The starting design was a helical minibinder of 65 residues, modelled against a DUF3168 domain-containing protein.

Target sequence: MIDLPIFPVLKANAAVVALLESNGILRAYSFGIAPDNPQPPYVTWQIVGGDPYNELDDVPSCDRVDVQIDVYAMDDDVVSEVAKAVRNAIETECYVTRYGNQDKDPVTGMPHYSFDVSWHVNR

Starting design: SMAEEEFKKLMLRYKKEPTEEVKKAIRKVYRENRFSIKEAERLLKELRPELSAHEAQEILDVALQ

A model of the two together, with the target as the first chain:
Amino acid sequence: MIDLPIFPVLKANAAVVALLESNGILRAYSFGIAPDNPQPPYVTWQIVGGDPYNELDDVPSCDRVDVQIDVYAMDDDVVSEVAKAVRNAIETECYVTRYGNQDKDPVTGMPHYSFDVSWHVNR
Amino acid sequence: SMAEEEFKKLMLRYKKEPTEEVKKAIRKVYRENRFSIKEAERLLKELRPELSAHEAQEILDVALQ
């Protein structure tokens, strides 16, 4: 059973694809495998609590996985548009638990927004 | 480690042969060795440039199924 299908959910969403896909490649990545210098706009995510697949027994039997989602783009309006599209794409699967700040990434100067979700996993 | 090398071999095999048999093998190695998502990400990134970030994301999704 798929417990954390963020990428396939985003890939299946027309509004997200319209904003993040070029040449059949959706610019949405788990944080640890993102390109070093991704083309904006792009989205990354990372689990900030628990890893539901790293045990052989029934523990952890996670009802939720806490995920931080980060949105990057060259323009504040585009960051907002992408964040809205991503939230709308996943809203049936998770709850927003933290609305983050829209700021600029200090290394690249790119506009950035983050928010946290709690992803409901089936047991 | 030997488990990590086996996992990386399966990742490369999936790129060439994305069959259900290979998917099952990836999930089995992932679960039996109790890899974390962060460990899987590190192992996938070590296979750059052979695996693009997009290919790595696809394989990570397979491991988590």

Binder helix 4 lay across target F7, I25, Y29, I33, P35 and W45. From helix 3, E41 hydrogen-bonded to target S30 and the G32 backbone, while Y30 in helix 2 rested against target Y53. All structures and binding effects described here were computed, not measured.

## Trial 1: A53Y+L64I

Both mutations lay in helix 4, where A53 had touched target Y29 and P35, and L64 target Y53. The predicted interface was less stable, so the starting design remained the current lead. No reliable pose emerged to show which mutation was responsible.

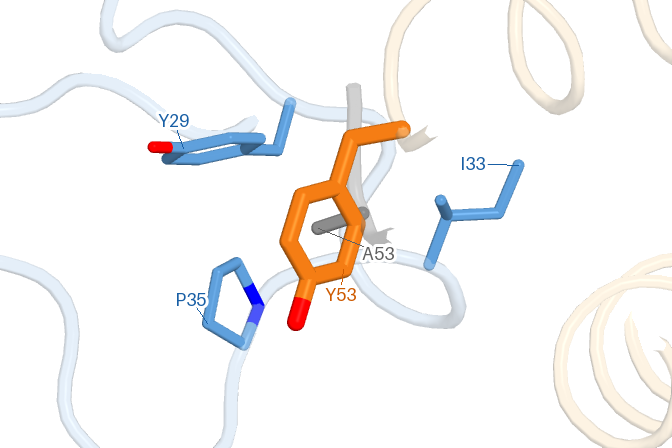
A53Y near target Y29, I33 and P35, with the old side chain gray, the new one orange and target residues blue. Each close-up shows one of several predicted models, with close polar atoms joined by dashes; the discussion ignores those that don't recur across predictions.

## Trial 2: R31K+R34K+F35H+L44T

Binder R34, in a loop, had leaned on target L56, while R31, F35 and L44 had only grazed the target. After these mutations, the binder was predicted to bind far more loosely. It could not be placed with confidence, leaving the cause unresolved.

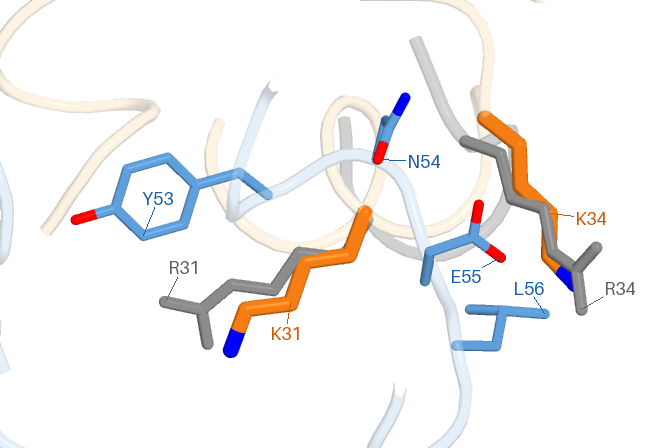
R34K and R31K, laid onto the earlier pose, near target Y53, N54 and L56.

## Trial 3: A53Y+H54D+A56M+L64I

The first trial's mutations returned with two more in helix 4, where H54 had contacted target I25, and A56 target I33. The variant was expected to gain affinity, and it became the current lead.

D54 packed against target F7 and I25, formed a salt bridge with K11 and hydrogen-bonded to the L26 backbone. Binder Y53 and M56 kept their predecessors' partners, and I64 made a backbone hydrogen bond with target I2. Binder K45 gained a bond to the target A34 backbone, while R48 lost its bond to target I33. Comparison with trial 1 pointed to H54D, A56M or both, with the new charge pairing a plausible explanation.

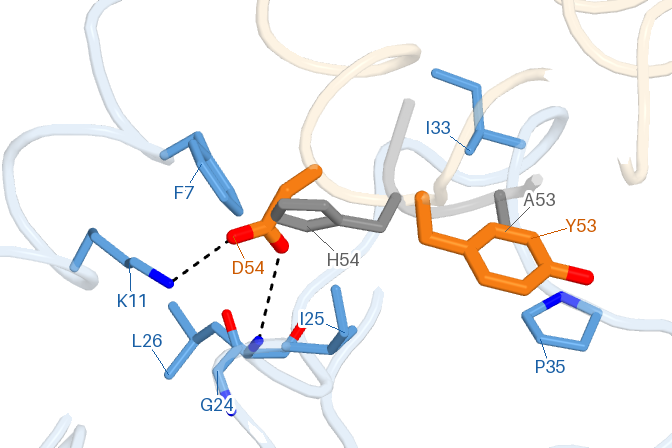
H54D and A53Y near target F7, K11, I25, L26 and P35.

## Trial 4: K45R+Y53E+L60F+I64M

K45 in helix 3 had engaged target A34 and formed a salt bridge with D36. In helix 4, Y53 had covered target Y29 and P35, L60 had touched target I33, and I64 had bonded to target I2. According to the prediction, the variant bound far worse than the current lead. Without a dependable pose, lost aromatic packing and crowding at target I33 remained conjectures.

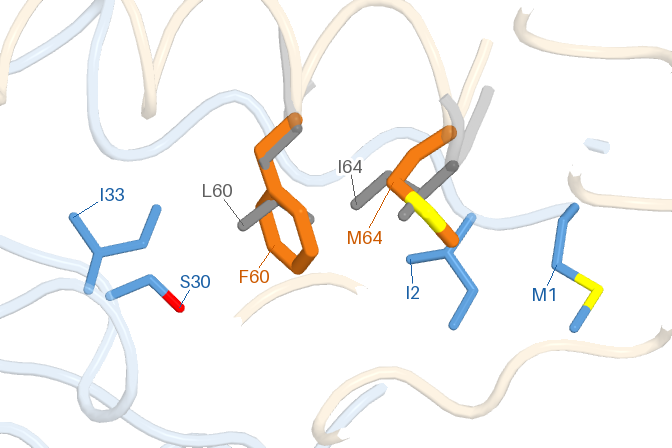
I64M and L60F, laid onto the earlier pose, near target M1, I2, S30 and I33.

## Trial 5: S52D+Q57N

S52, in the loop before helix 4, had brushed target I25. Binder Q57 had packed against target F7 and W45 and bonded to the S30 backbone. The variant was expected to bind far more tightly, and both mutations were carried forward.

D52 now rested against target I25. N57 retained the glutamine's contacts and added a hydrogen bond to the target A28 backbone. The shorter amide may have fitted that strand better, although neither mutation was tested alone.

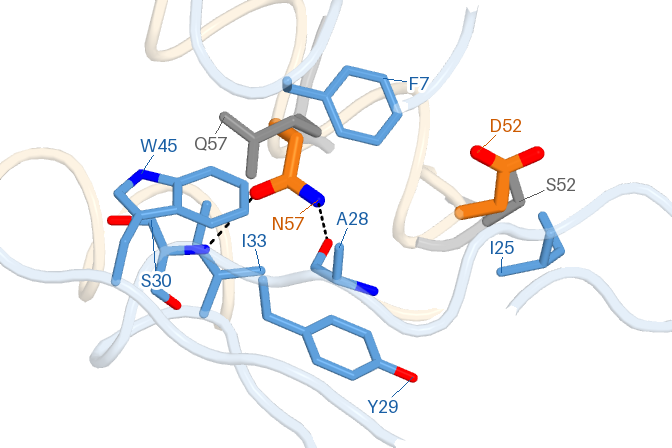
Q57N and S52D near target F7, I25, A28, S30 and W45.

## Trial 6: R31K+Y53H

R31 in helix 2 had contacted target Y53, and the binder's own Y53 had covered target Y29, I33 and P35. Set against the current lead, the variant's computed binding was far inferior. No pose was trustworthy, but the smaller, more polar histidine may have suited this hydrophobic patch poorly.

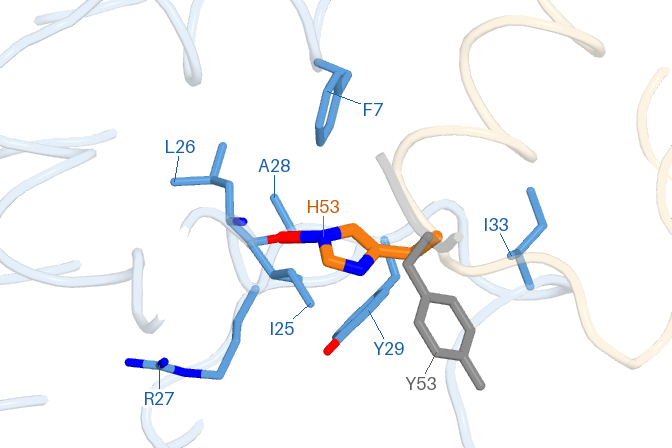
Y53H near target I25, Y29 and I33.

## Trial 7: I64Q

Near the end of helix 4, I64 had both packed and hydrogen-bonded with target I2 and Y53. The modelled interface was less stable after I64Q. Glutamine only skimmed target M1, I2 and D3, suggesting that hydrophobic packing had helped hold the backbone in position to bond.

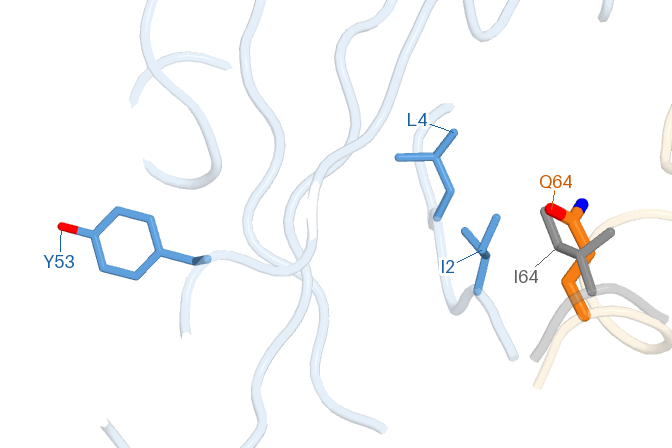
I64Q near target I2, L4 and Y53.

## Trial 8: I37F+K45F+D54V+I64V

Binder I37 had lightly touched target I47 and D51, K45 and D54 had paired with target D36 and K11, and I64 had engaged target I2 and Y53. Afterwards, predicted binding was much looser. The complex had no well-defined arrangement, though removing both charged side chains probably contributed.

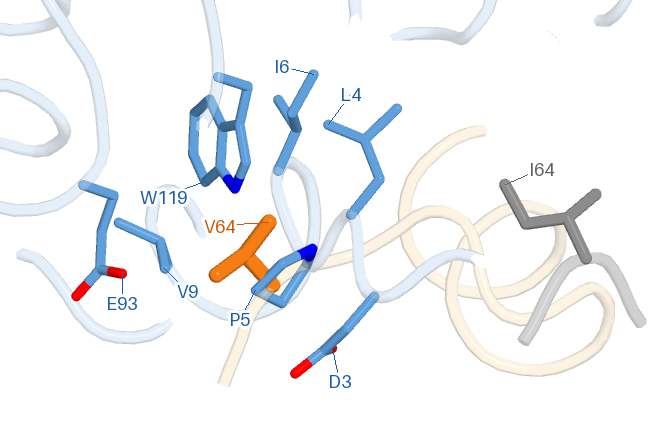
I64V, laid onto the earlier pose, near target L4, P5, I6 and W119.

## Trial 9: Y30F

Y30 in helix 2 had rested against target Y53. The Y30F variant was predicted to gain affinity and became the current lead. Phenylalanine kept the same partner, so the contacts did not explain the gain. A ring without a hydroxyl may have been easier to bury.

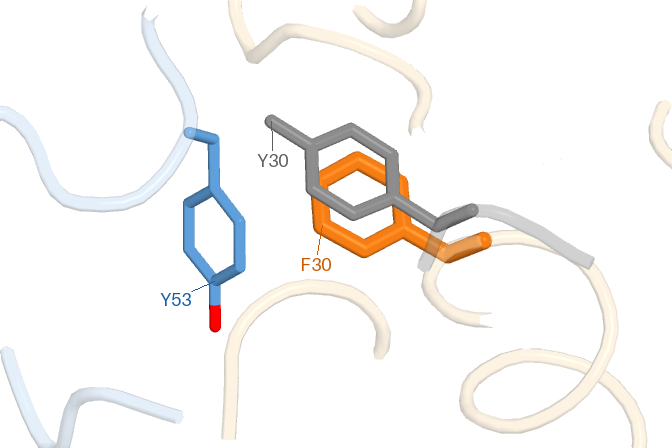
Y30F beside target Y53.

## Trial 10: D54Y

Binder D54 had packed against target F7 and I25 while bonding to K11 and the L26 backbone. By the prediction, D54Y bound far worse than the current lead.

Tyrosine lay against target F7 and K11 without either polar bond. Binder L44 and D61 gained packing, but K45 lost its salt bridge and N57 its hold on target S30 and W45. The bulky, neutral ring apparently unsettled the wider interface.

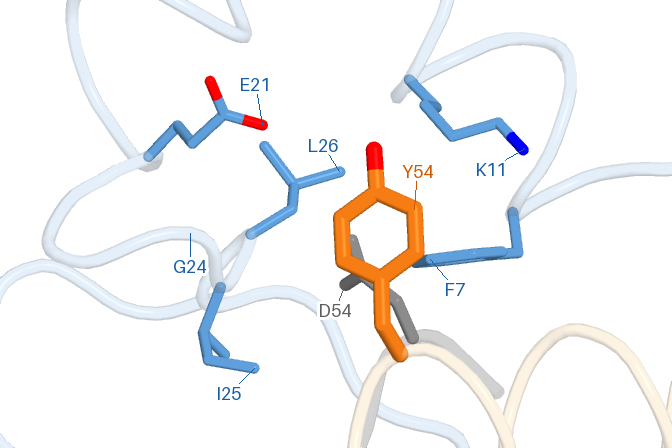
D54Y near target F7, K11, I25 and L26.

## Trial 11: D54F

The same aspartate, partner to target K11 and L26, was next replaced by phenylalanine. This variant was expected to bind much more weakly. No credible pose resulted, but both aromatic replacements suggested that the site preferred a small, negatively charged side chain.

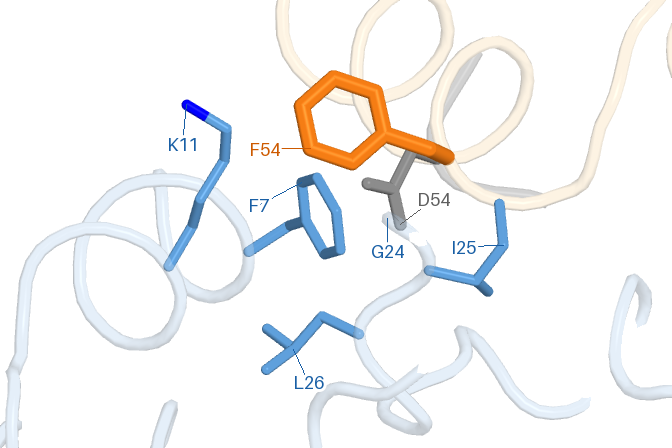
D54F near target F7, K11, I25 and L26.

## Trial 12: R31K+M56A+N57Q+I64Q

Binder R31 had touched target M1, M56 target I33, and I64 target I2 and Y53, while N57 had bonded to target A28 and S30. Computed binding proved far inferior to that of the current lead. The pose was uncertain, and only I64Q had been tried alone, with a smaller predicted loss.

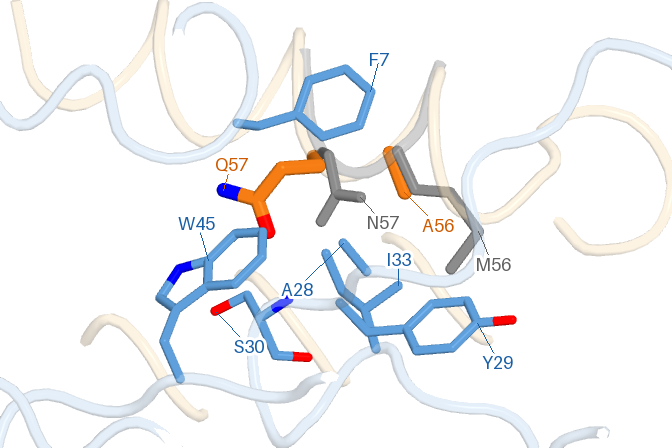
N57Q and M56A, laid onto the earlier pose, near target A28, S30, I33 and W45.

## Trial 13: F35H+E58W

Loop residue F35 had grazed target Y53, and E58 in helix 4 target F7. The predicted interface was far less stable. H35 remained marginal, whereas W58 packed against target F7 and P8. These contacts did not account for the loss, which may have arisen within the binder's fold.

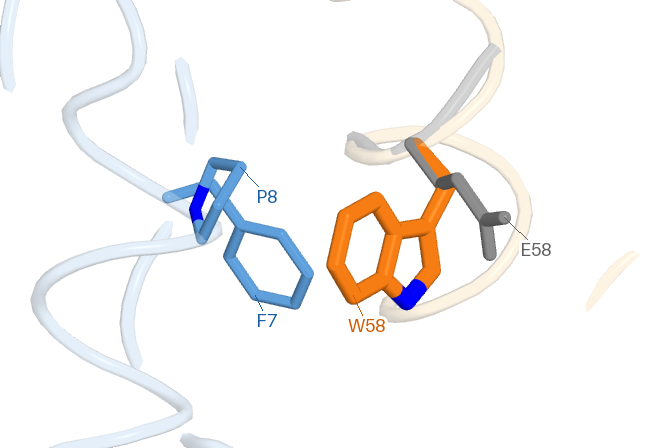
E58W beside target F7 and P8.

## Trial 14: L44G

L44 in helix 3 had scarcely reached target I33. After L44G, the binder was modelled as binding far more loosely. It found no reliable placement, perhaps because glycine, which favors helices poorly and lacks a side chain, weakened helix 3.

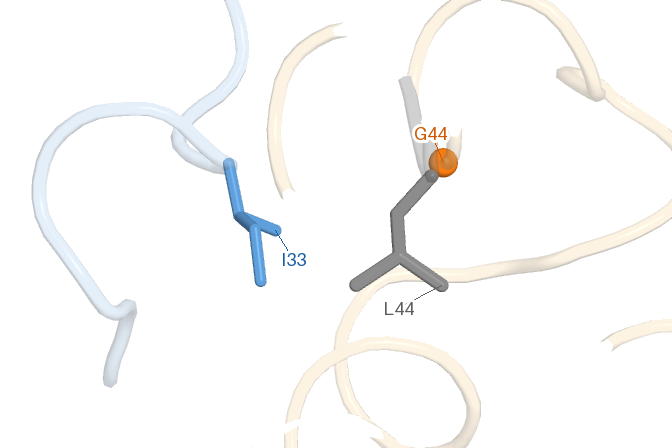
L44G, laid onto the earlier pose, near target I33.

## Trial 15: I37V

I37 in helix 3 had leaned on target Y53. The I37V variant was predicted to lose affinity. Valine made only glancing contact with target I47, D51 and Y53, suggesting that isoleucine's extra reach mattered.

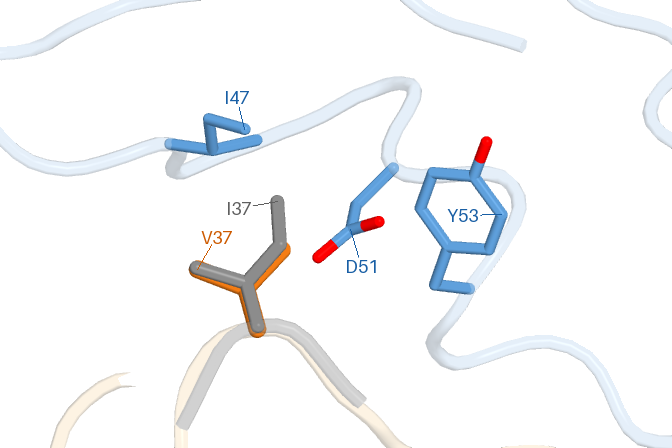
I37V near target I47, D51 and Y53.

## Trial 16: S36L

S36, in the loop before helix 3, had lightly touched target Y53. According to the prediction, S36L bound far worse than the current lead. Leucine made no persistent target contact, although binder E58 gained packing against target F7. The contacts offered little explanation, but serine often caps the start of a helix, a role leucine fills poorly.

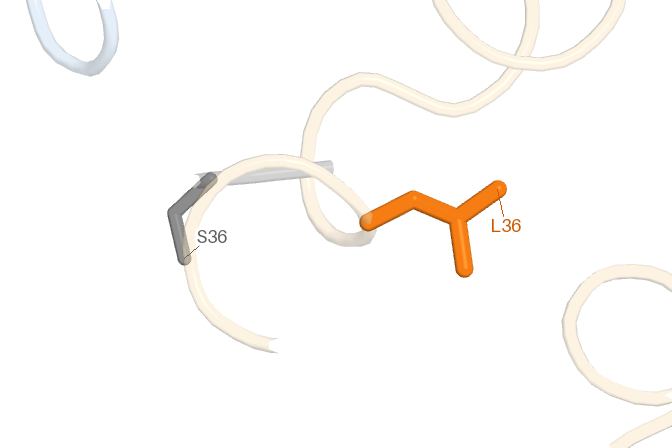
S36L, with the old binder laid onto the new pose and no target residue close enough to draw.

## The resulting design

The best design came from trial 9 and carried Y30F+S52D+A53Y+H54D+A56M+Q57N+L64I. It was predicted to bind far better than the starting design, with a confidently modelled interface.

Final design: SMAEEEFKKLMLRYKKEPTEEVKKAIRKVFRENRFSIKEAERLLKELRPELDYDEMNEILDVAIQ

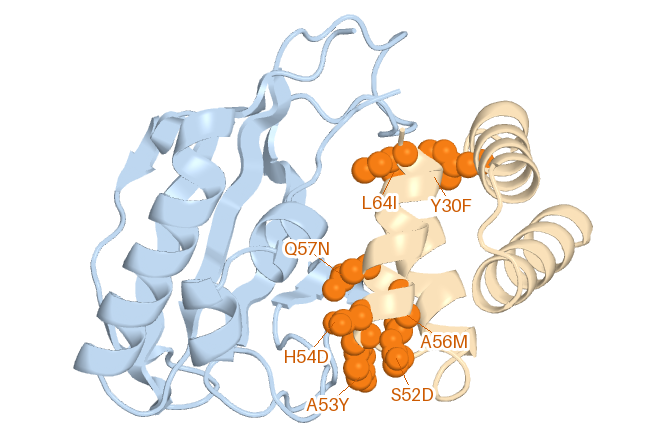
The final complex, with the target pale blue, the binder pale orange and side chains that differ from the start as orange spheres.

The predictions favored compact polar side chains in helix 4: aspartate at binder position 54 for target K11 and the L26 backbone, and asparagine at 57, introduced together with D52, for the target A28 and S30 backbone. In helix 3, E41, which was never varied, bonded to target S30 and G32, and K45 paired with target D36.

Around these, the models favored hydrophobic packing, with binder Y53, M56 and L60 covering the patch at target I33, and binder F30, I37 and I64 surrounding target Y53. They disfavored aromatic rings at binder position 54, a shorter side chain at 37 and polar glutamine at 64. They also favored keeping binder S36 and L44, which hardly met the target but probably supported the fold.